Mutations in an antibody Fv against a Planctomycetota acylphosphatase

Target acylphosphatase: MQINNLYTINATFSGLVQGVGFRQSVLQIAQHFELKGRVKNLENGTVELIAEGYREKVDSFLKMVQNRFHNNITQLQVNVISSLGYVDYKIEY

Starting heavy (HC) and light (LC) chains, each numbered sequentially: VH: QVQLQQSGPGLVKPSQTLSLTCTVAGGSIDSVYAYWSWIRQPAGKGLEWIGRITSTEITNYNPSLKSRVTISVDTSKNQFSLRLSSVTAEDTAVYYCARNNVVNNENYYGMDVWGKGTTVTVSS VL: AIRMTQSPSSLSASVGDRVTITCQASQDIRSYLNWYQQKPGKAPKLLIYVASNLQTGVPSRFSGSGFGTDFTFTISSLQPEDIATYYCQQFLSFPLTFGQGTKLEIK

This is the structural model for those sequences.
Amino acid sequence: MQINNLYTINATFSGLVQGVGFRQSVLQIAQHFELKGRVKNLENGTVELIAEGYREKVDSFLKMVQNRFHNNITQLQVNVISSLGYVDYKIEY
Amino acid sequence: QVQLQQSGPGLVKPSQTLSLTCTVAGGSIDSVYAYWSWIRQPAGKGLEWIGRITSTEITNYNPSLKSRVTISVDTSKNQFSLRLSSVTAEDTAVYYCARNNVVNNENYYGMDVWGKGTTVTVSS
Amino acid sequence: AIRMTQSPSSLSASVGDRVTITCQASQDIRSYLNWYQQKPGKAPKLLIYVASNLQTGVPSRFSGSGFGTDFTFTISSLQPEDIATYYCQQFLSFPLTFGQGTKLEIK
Repeated sequence: MQINNLYTINATFSGLVQGVGFRQSVLQIAQHFELKGRVKNLENGTVELIAEGYREKVDSFLKMVQNRFHNNITQLQVNVISSLGYVDYKIEY
Repeated sequence: QVQLQQSGPGLVKPSQTLSLTCTVAGGSIDSVYAYWSWIRQPAGKGLEWIGRITSTEITNYNPSLKSRVTISVDTSKNQFSLRLSSVTAEDTAVYYCARNNVVNNENYYGMDVWGKGTTVTVSS
Repeated sequence: AIRMTQSPSSLSASVGDRVTITCQASQDIRSYLNWYQQKPGKAPKLLIYVASNLQTGVPSRFSGSGFGTDFTFTISSLQPEDIATYYCQQFLSFPLTFGQGTKLEIK
């Protein structure tokens, strides 16, 4: 029996985070952890992502993104939200 | 409620190392959802960001201090620390630790919890 | 490093006055700016984040606005407990930097 450990976050990254390969790296890392969701650049210069999966995989994903872009991310905001029904991980424009 | 409790000596001799500790109460330092910062303020002057650390030991330092500063974290003691080597009178200041929480119900951006400050005087 | 310049460096105002403090960044920081209040002998307190958002528990007489390089902090009706030094702080890029502060007095 699978215990429902699904966990969905909306995360917004502030700093010098656009134009640095951020979204492509997020996609690759999310696929490695088999997460669902999307990542997009916002007009205010932030990058917003949604990530859904097992809690430990979502946490490991966030750690890896923060580690790779630690010199670019000055502020991170994370909200826990309900599932949005993503079936893959994608970049949205 | 998270509170930050500062400790460390208030008097340091020139050329020695300033060492301060900040203990997190009412929460865990081992979180992907927080940054732990040091800020200082010389008497009558403005605030200077020293640097920050994550629970996974990723640091960002002010380049003006980078050659002399080390920020470390000890998750087993729920503490993070500042070491500033080769101090001079110019390092006399009030030193603050602060938290930058990245998960909230209220959308915090910035340093939302501060320690009370430790006055450090560099003098012979 | 991004320099943050506040104006004025100090000011005196009467209770009930509208107070305006400005902060100018040396480069475009979009809306990545916070405002802190520091009362004498105390640690700073976050009042406004991301240029215009009021921190929970902060009275509605405080407000902020701006985008790019020019930012404004306003107290709509000054109260005696607002005696403090106010600092802007950018968070676009490292190192994080503060303005030099604006000391507010009642007269």

Every structure and outcome described here was predicted by a model, and none was measured.

1. Incorporating LC S93M was predicted to leave affinity essentially unaltered. In CDR-L3, serine and methionine both lay against target Leu16, so the longer side chain found no new partner. The starting design remained the parent.

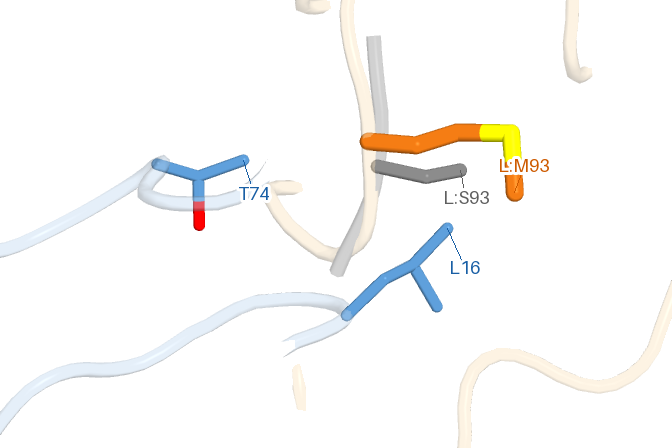
LC S93M near target Leu16 and Thr74, with the old side chain gray, the new one orange and target residues blue. Each close-up shows one of several predicted models, with close polar atoms joined by dashes; the text counts only contacts that most of the models share.

2. The HC Y35V variant showed a large predicted affinity loss and was dropped. The CDR-H1 tyrosine had hydrogen-bonded to Gln66 on the target helix. Valine, short and nonpolar, made no lasting contact, which probably explained the loss.

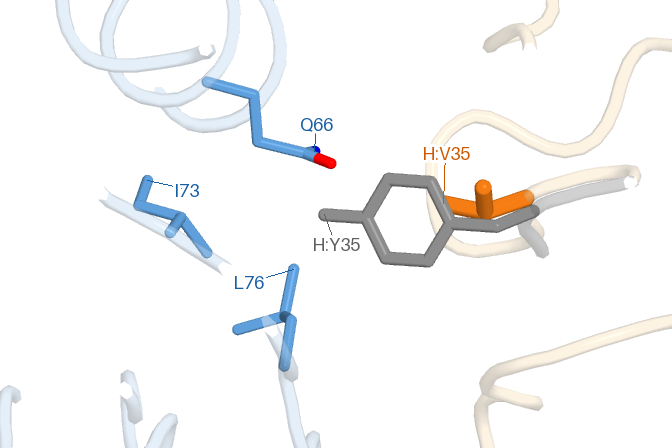
HC Y35V near target Gln66, Ile73 and Leu76.

3. With HC Y108T, binding was expected to be better, and the variant became the parent. Both CDR-H3 residues only grazed target Gln75 and Gln77, and the HC Gly110 backbone lost its hydrogen bond to target Gln75. The contacts did not explain the gain.

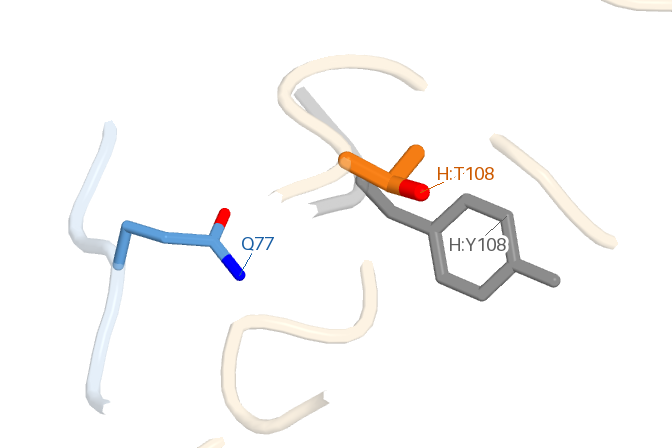
HC Y108T near target Gln77.

4. Predicted affinity for HC T54F with HC V102A improved on the parent, and both were kept. In CDR-H2, phenylalanine rested on target Lys63 and Gln66, where threonine had made no stable contact. In CDR-H3, alanine preserved valine's contact with target Leu76 and backbone hydrogen bond to target Val78. Added helix coverage was a plausible cause, though neither mutation was tested alone.

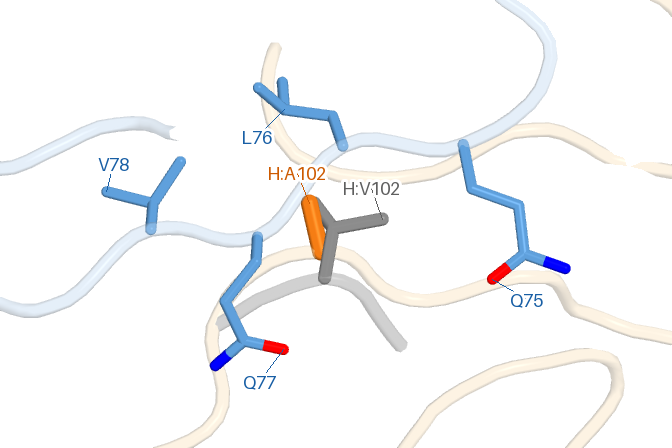
HC V102A beside target Gln75 through Val78.

5. Incorporating LC L92D was predicted to reduce affinity, so the parent stood. The CDR-L3 leucine had covered target Leu16, whereas aspartate only skimmed target Gly15 and Thr74. LC Ser93 also lost touch with target Leu16. A carboxylate, costly to strip of water, seemed ill suited to this nonpolar spot.

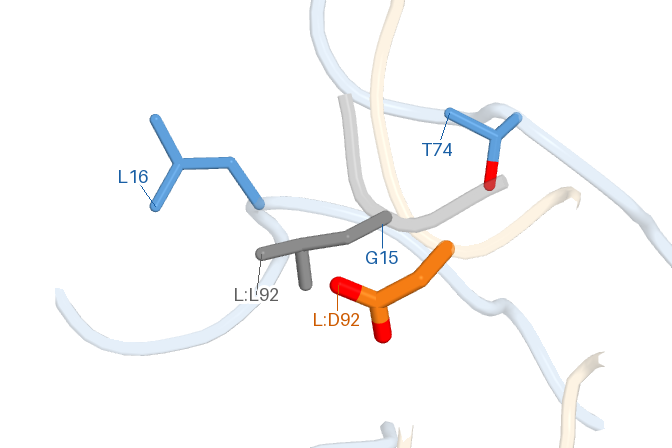
LC L92D near target Gly15, Leu16 and Thr74.

6. The variant combining HC Y33K, HC N104T, LC R30A and LC L96I showed a large predicted affinity loss and was discarded. It could not be placed reliably on the target, leaving its contacts unknown. In the parent, HC Tyr33 had hydrogen-bonded to target Tyr7 and Asp59 and lain against target Leu62 and Val78, a dual role that lysine would probably fill poorly. HC Asn104, LC Arg30 and LC Leu96 had also touched the target, so the cause remained open.

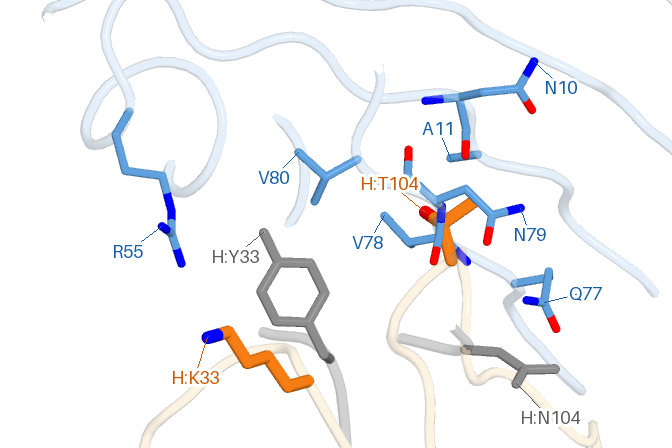
HC Y33K and HC N104T laid onto the parent's pose, near target Arg55 and Gln77 through Val80.

7. With HC I58S, HC A102I, HC T108Q and LC Y32N, binding was expected to be better, and all were carried forward. HC Ser58 in CDR-H2 kept contact with target His70 and added a hydrogen bond to target Asn67. HC Ile102 extended its nonpolar contact from target Leu76 to Val78. HC Gln108 had no steady partner, and LC Asn32 gave up the tyrosine's contacts with target Gly15, Asn44 and Thr46. The additions at HC 58 and 102 may have outweighed that loss.

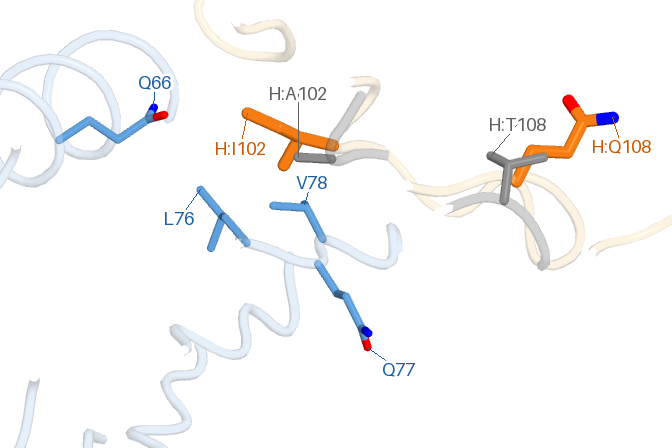
HC A102I and HC T108Q with target Gln66, Leu76, Gln77 and Val78.

8. Predicted affinity for HC S58A, HC Y109S and LC L92Y fell far below that of the parent, which was retained. Alanine lacked the hydroxyl that had bonded to target Asn67. In CDR-H3, serine exchanged the tyrosine's contacts with target Gln77 and Asn79 for a hydrogen bond to target Gln75. LC Tyr92 still met target Leu16, so the HC mutations offered the more visible, though unproven, explanation.

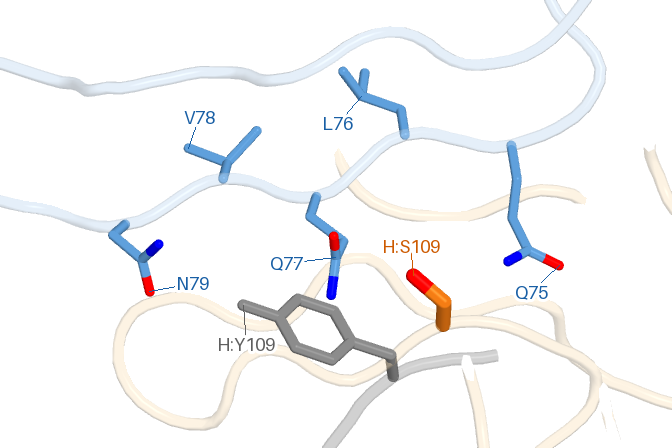
HC Y109S beside target Gln75 through Asn79.

9. Incorporating LC F91L was predicted to leave affinity about the same, and it was not adopted. Leucine kept the backbone hydrogen bond to target Thr74 and the contact with target Gln75 but no longer reached target Ser14. The aromatic ring appeared dispensable at this CDR-L3 position.

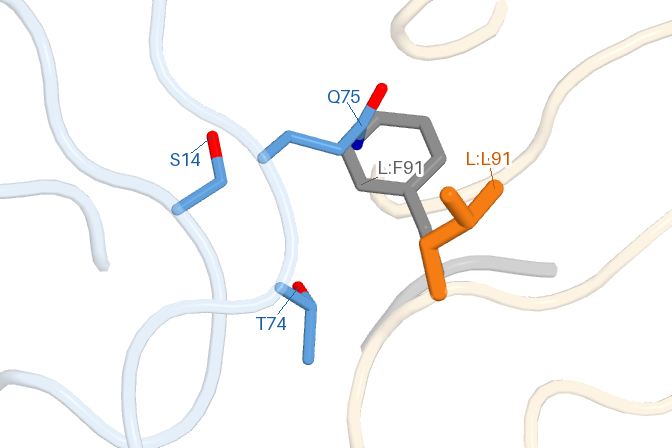
LC F91L near target Ser14, Thr74 and Gln75.

10. The variant with HC S55R, HC Y109K and LC L92R showed a predicted affinity loss and was set aside. HC Arg55 in CDR-H2 brought positive charge close to target Lys63. HC Lys109 lost the tyrosine's hold on target Gln77 and Asn79, and LC Arg92 traded target Leu16 for a hydrogen bond to the target Gly15 backbone. Repulsion and lost packing could both have contributed.

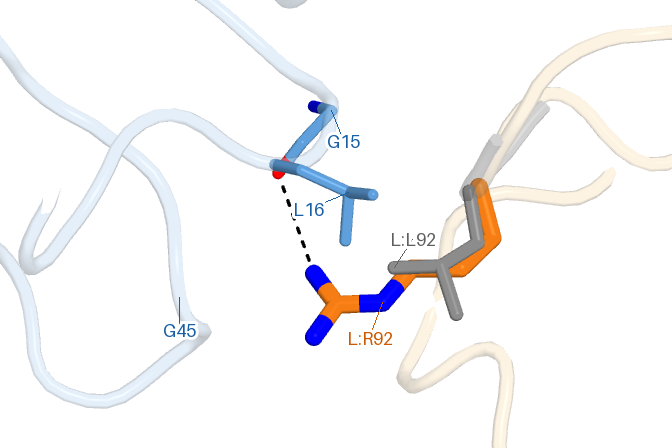
LC L92R near target Gly15, Leu16 and Gly45.

11. With HC S55D, HC V103F and HC N105T, binding was expected to be better, and this became the parent. Where serine had only brushed target Lys63, aspartate formed a salt bridge with it and hydrogen-bonded to target Asn67. In CDR-H3, phenylalanine spanned target Val78 and Val80, a patch that valine had scarcely reached. HC 105 still had no steady partner. Charge pairing and nonpolar burial were both plausible causes.

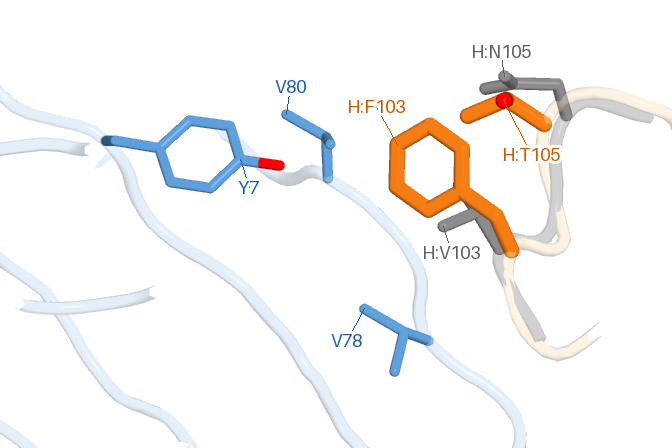
HC V103F and HC N105T with target Tyr7, Val78 and Val80.

12. Predicted affinity for HC R52W with LC S93R declined sharply from the parent, and neither was kept. The modelled complex was too uncertain to interpret. HC Arg52 in CDR-H2 had hydrogen-bonded to the backbone of target Ile73 and Thr74, which a rigid indole could probably not reproduce. Placing arginine at LC 93, beside target Leu16, may also have mattered.

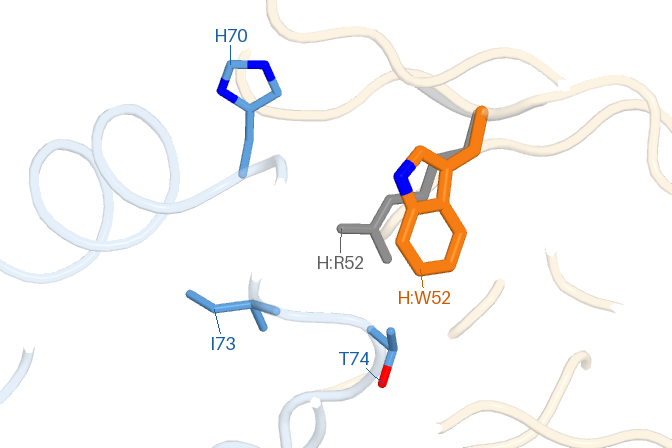
HC R52W laid onto the parent's pose, near target His70, Ile73 and Thr74.

13. Incorporating HC F54H, HC S58Q, HC I102M and LC R30T was predicted to reduce affinity greatly, so the parent stayed. Histidine surrendered nearly all of the phenylalanine's contact with the target helix, and methionine lost both the packing and the backbone hydrogen bond at target Val78. New hydrogen bonds from HC Gln58 to target His70 and from LC Thr30 to the target Asn44 backbone apparently did not compensate.

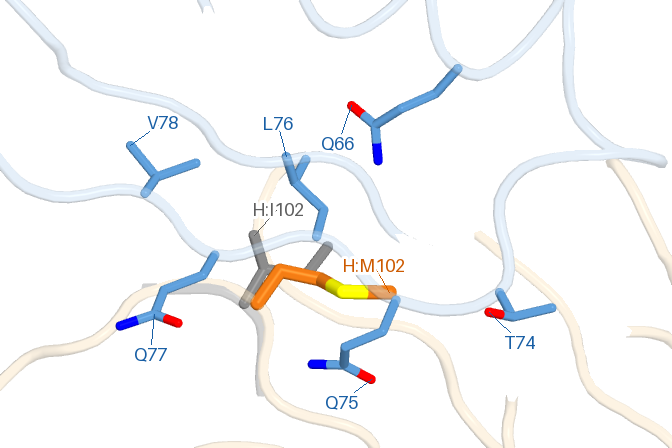
HC I102M near target Gln66 and Thr74 through Val78.

14. The variant with HC S58I, HC F103Y, HC Y109L and LC L92I showed a predicted affinity loss and was dropped. HC Ile58 touched target Asn67 without serine's hydrogen bond, and HC Phe54 and Asp55 lost their links to that residue. HC Leu109 no longer reached target Gln75, and LC Ile92 shifted from target Leu16 to Gly15. HC Tyr103 preserved the phenylalanine's contacts, making it a less likely cause.

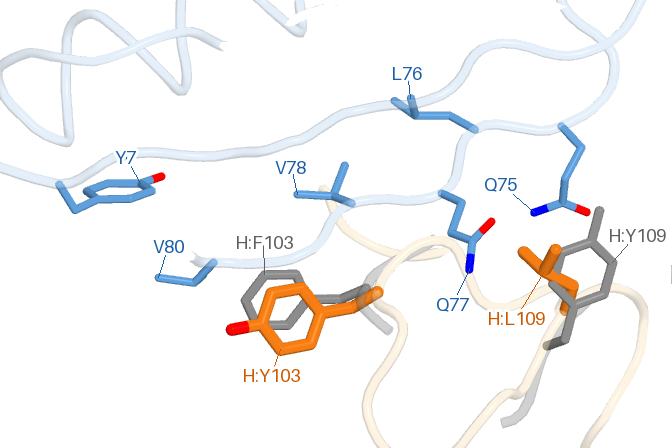
HC F103Y and HC Y109L with target Gln75, Gln77, Val78 and Val80.

15. With HC F54L, HC I102L and LC F94L, binding was expected to be poorer, and the parent was kept. Each leucine lost a packing partner: target Lys63 at HC 54, target Val78 at HC 102 and target Ile73 at LC 94. The backbone hydrogen bond at HC 102 survived. Since all the side chains remained nonpolar, size and shape probably mattered.

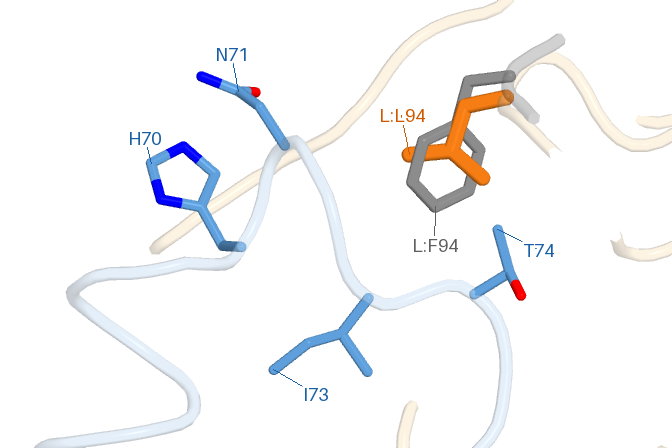
LC F94L near target His70, Asn71, Ile73 and Thr74.

The best design was the product of step 11, with a confidently modelled interface and far better predicted binding than the start. It carried HC T54F, S55D, I58S, V102I, V103F, N105T and Y108Q, together with LC Y32N.

Final sequences: VH: QVQLQQSGPGLVKPSQTLSLTCTVAGGSIDSVYAYWSWIRQPAGKGLEWIGRIFDTESTNYNPSLKSRVTISVDTSKNQFSLRLSSVTAEDTAVYYCARNNIFNTENQYGMDVWGKGTTVTVSS VL: AIRMTQSPSSLSASVGDRVTITCQASQDIRSNLNWYQQKPGKAPKLLIYVASNLQTGVPSRFSGSGFGTDFTFTISSLQPEDIATYYCQQFLSFPLTFGQGTKLEIK

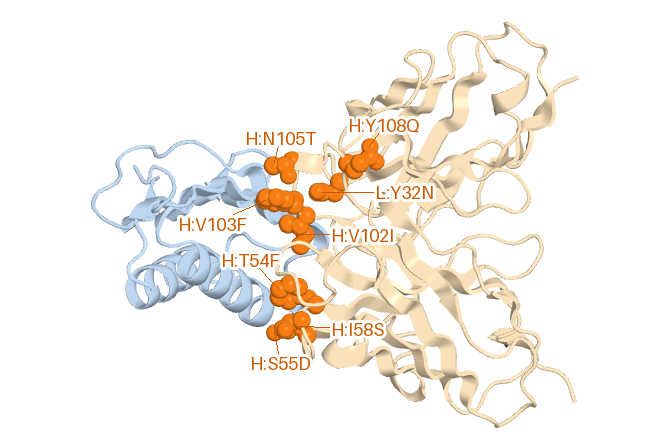
The final complex, with the target pale blue, the binder pale orange and side chains that differ from the start as orange spheres.

Along the target helix, the predictions favored hydrogen-bonding tyrosines at HC 33 and 35, phenylalanine at HC 54, an acid at HC 55 opposite target Lys63, and a small hydroxyl at HC 58 for target Asn67. Along the target strand, they favored backbone pairing of HC 102 and 104 with target Val78, with HC Ile102 and an aromatic HC 103 covering target Leu76, Val78 and Val80. HC Tyr109 lay over target Gln75 and Gln77, HC Arg52 and LC Phe94 held target Ile73 and Thr74, and LC Leu92 covered target Leu16.

Single mutations argued against valine at HC 35 and aspartate at LC 92, while LC 91 and 93 each tolerated a nonpolar replacement. The other preferences came from combined mutations and were less certain. On that evidence, the predictions disfavored positive charge facing target Lys63, replacement of HC Tyr33, Arg52 or Tyr109, and nonpolar swaps that gave up close packing.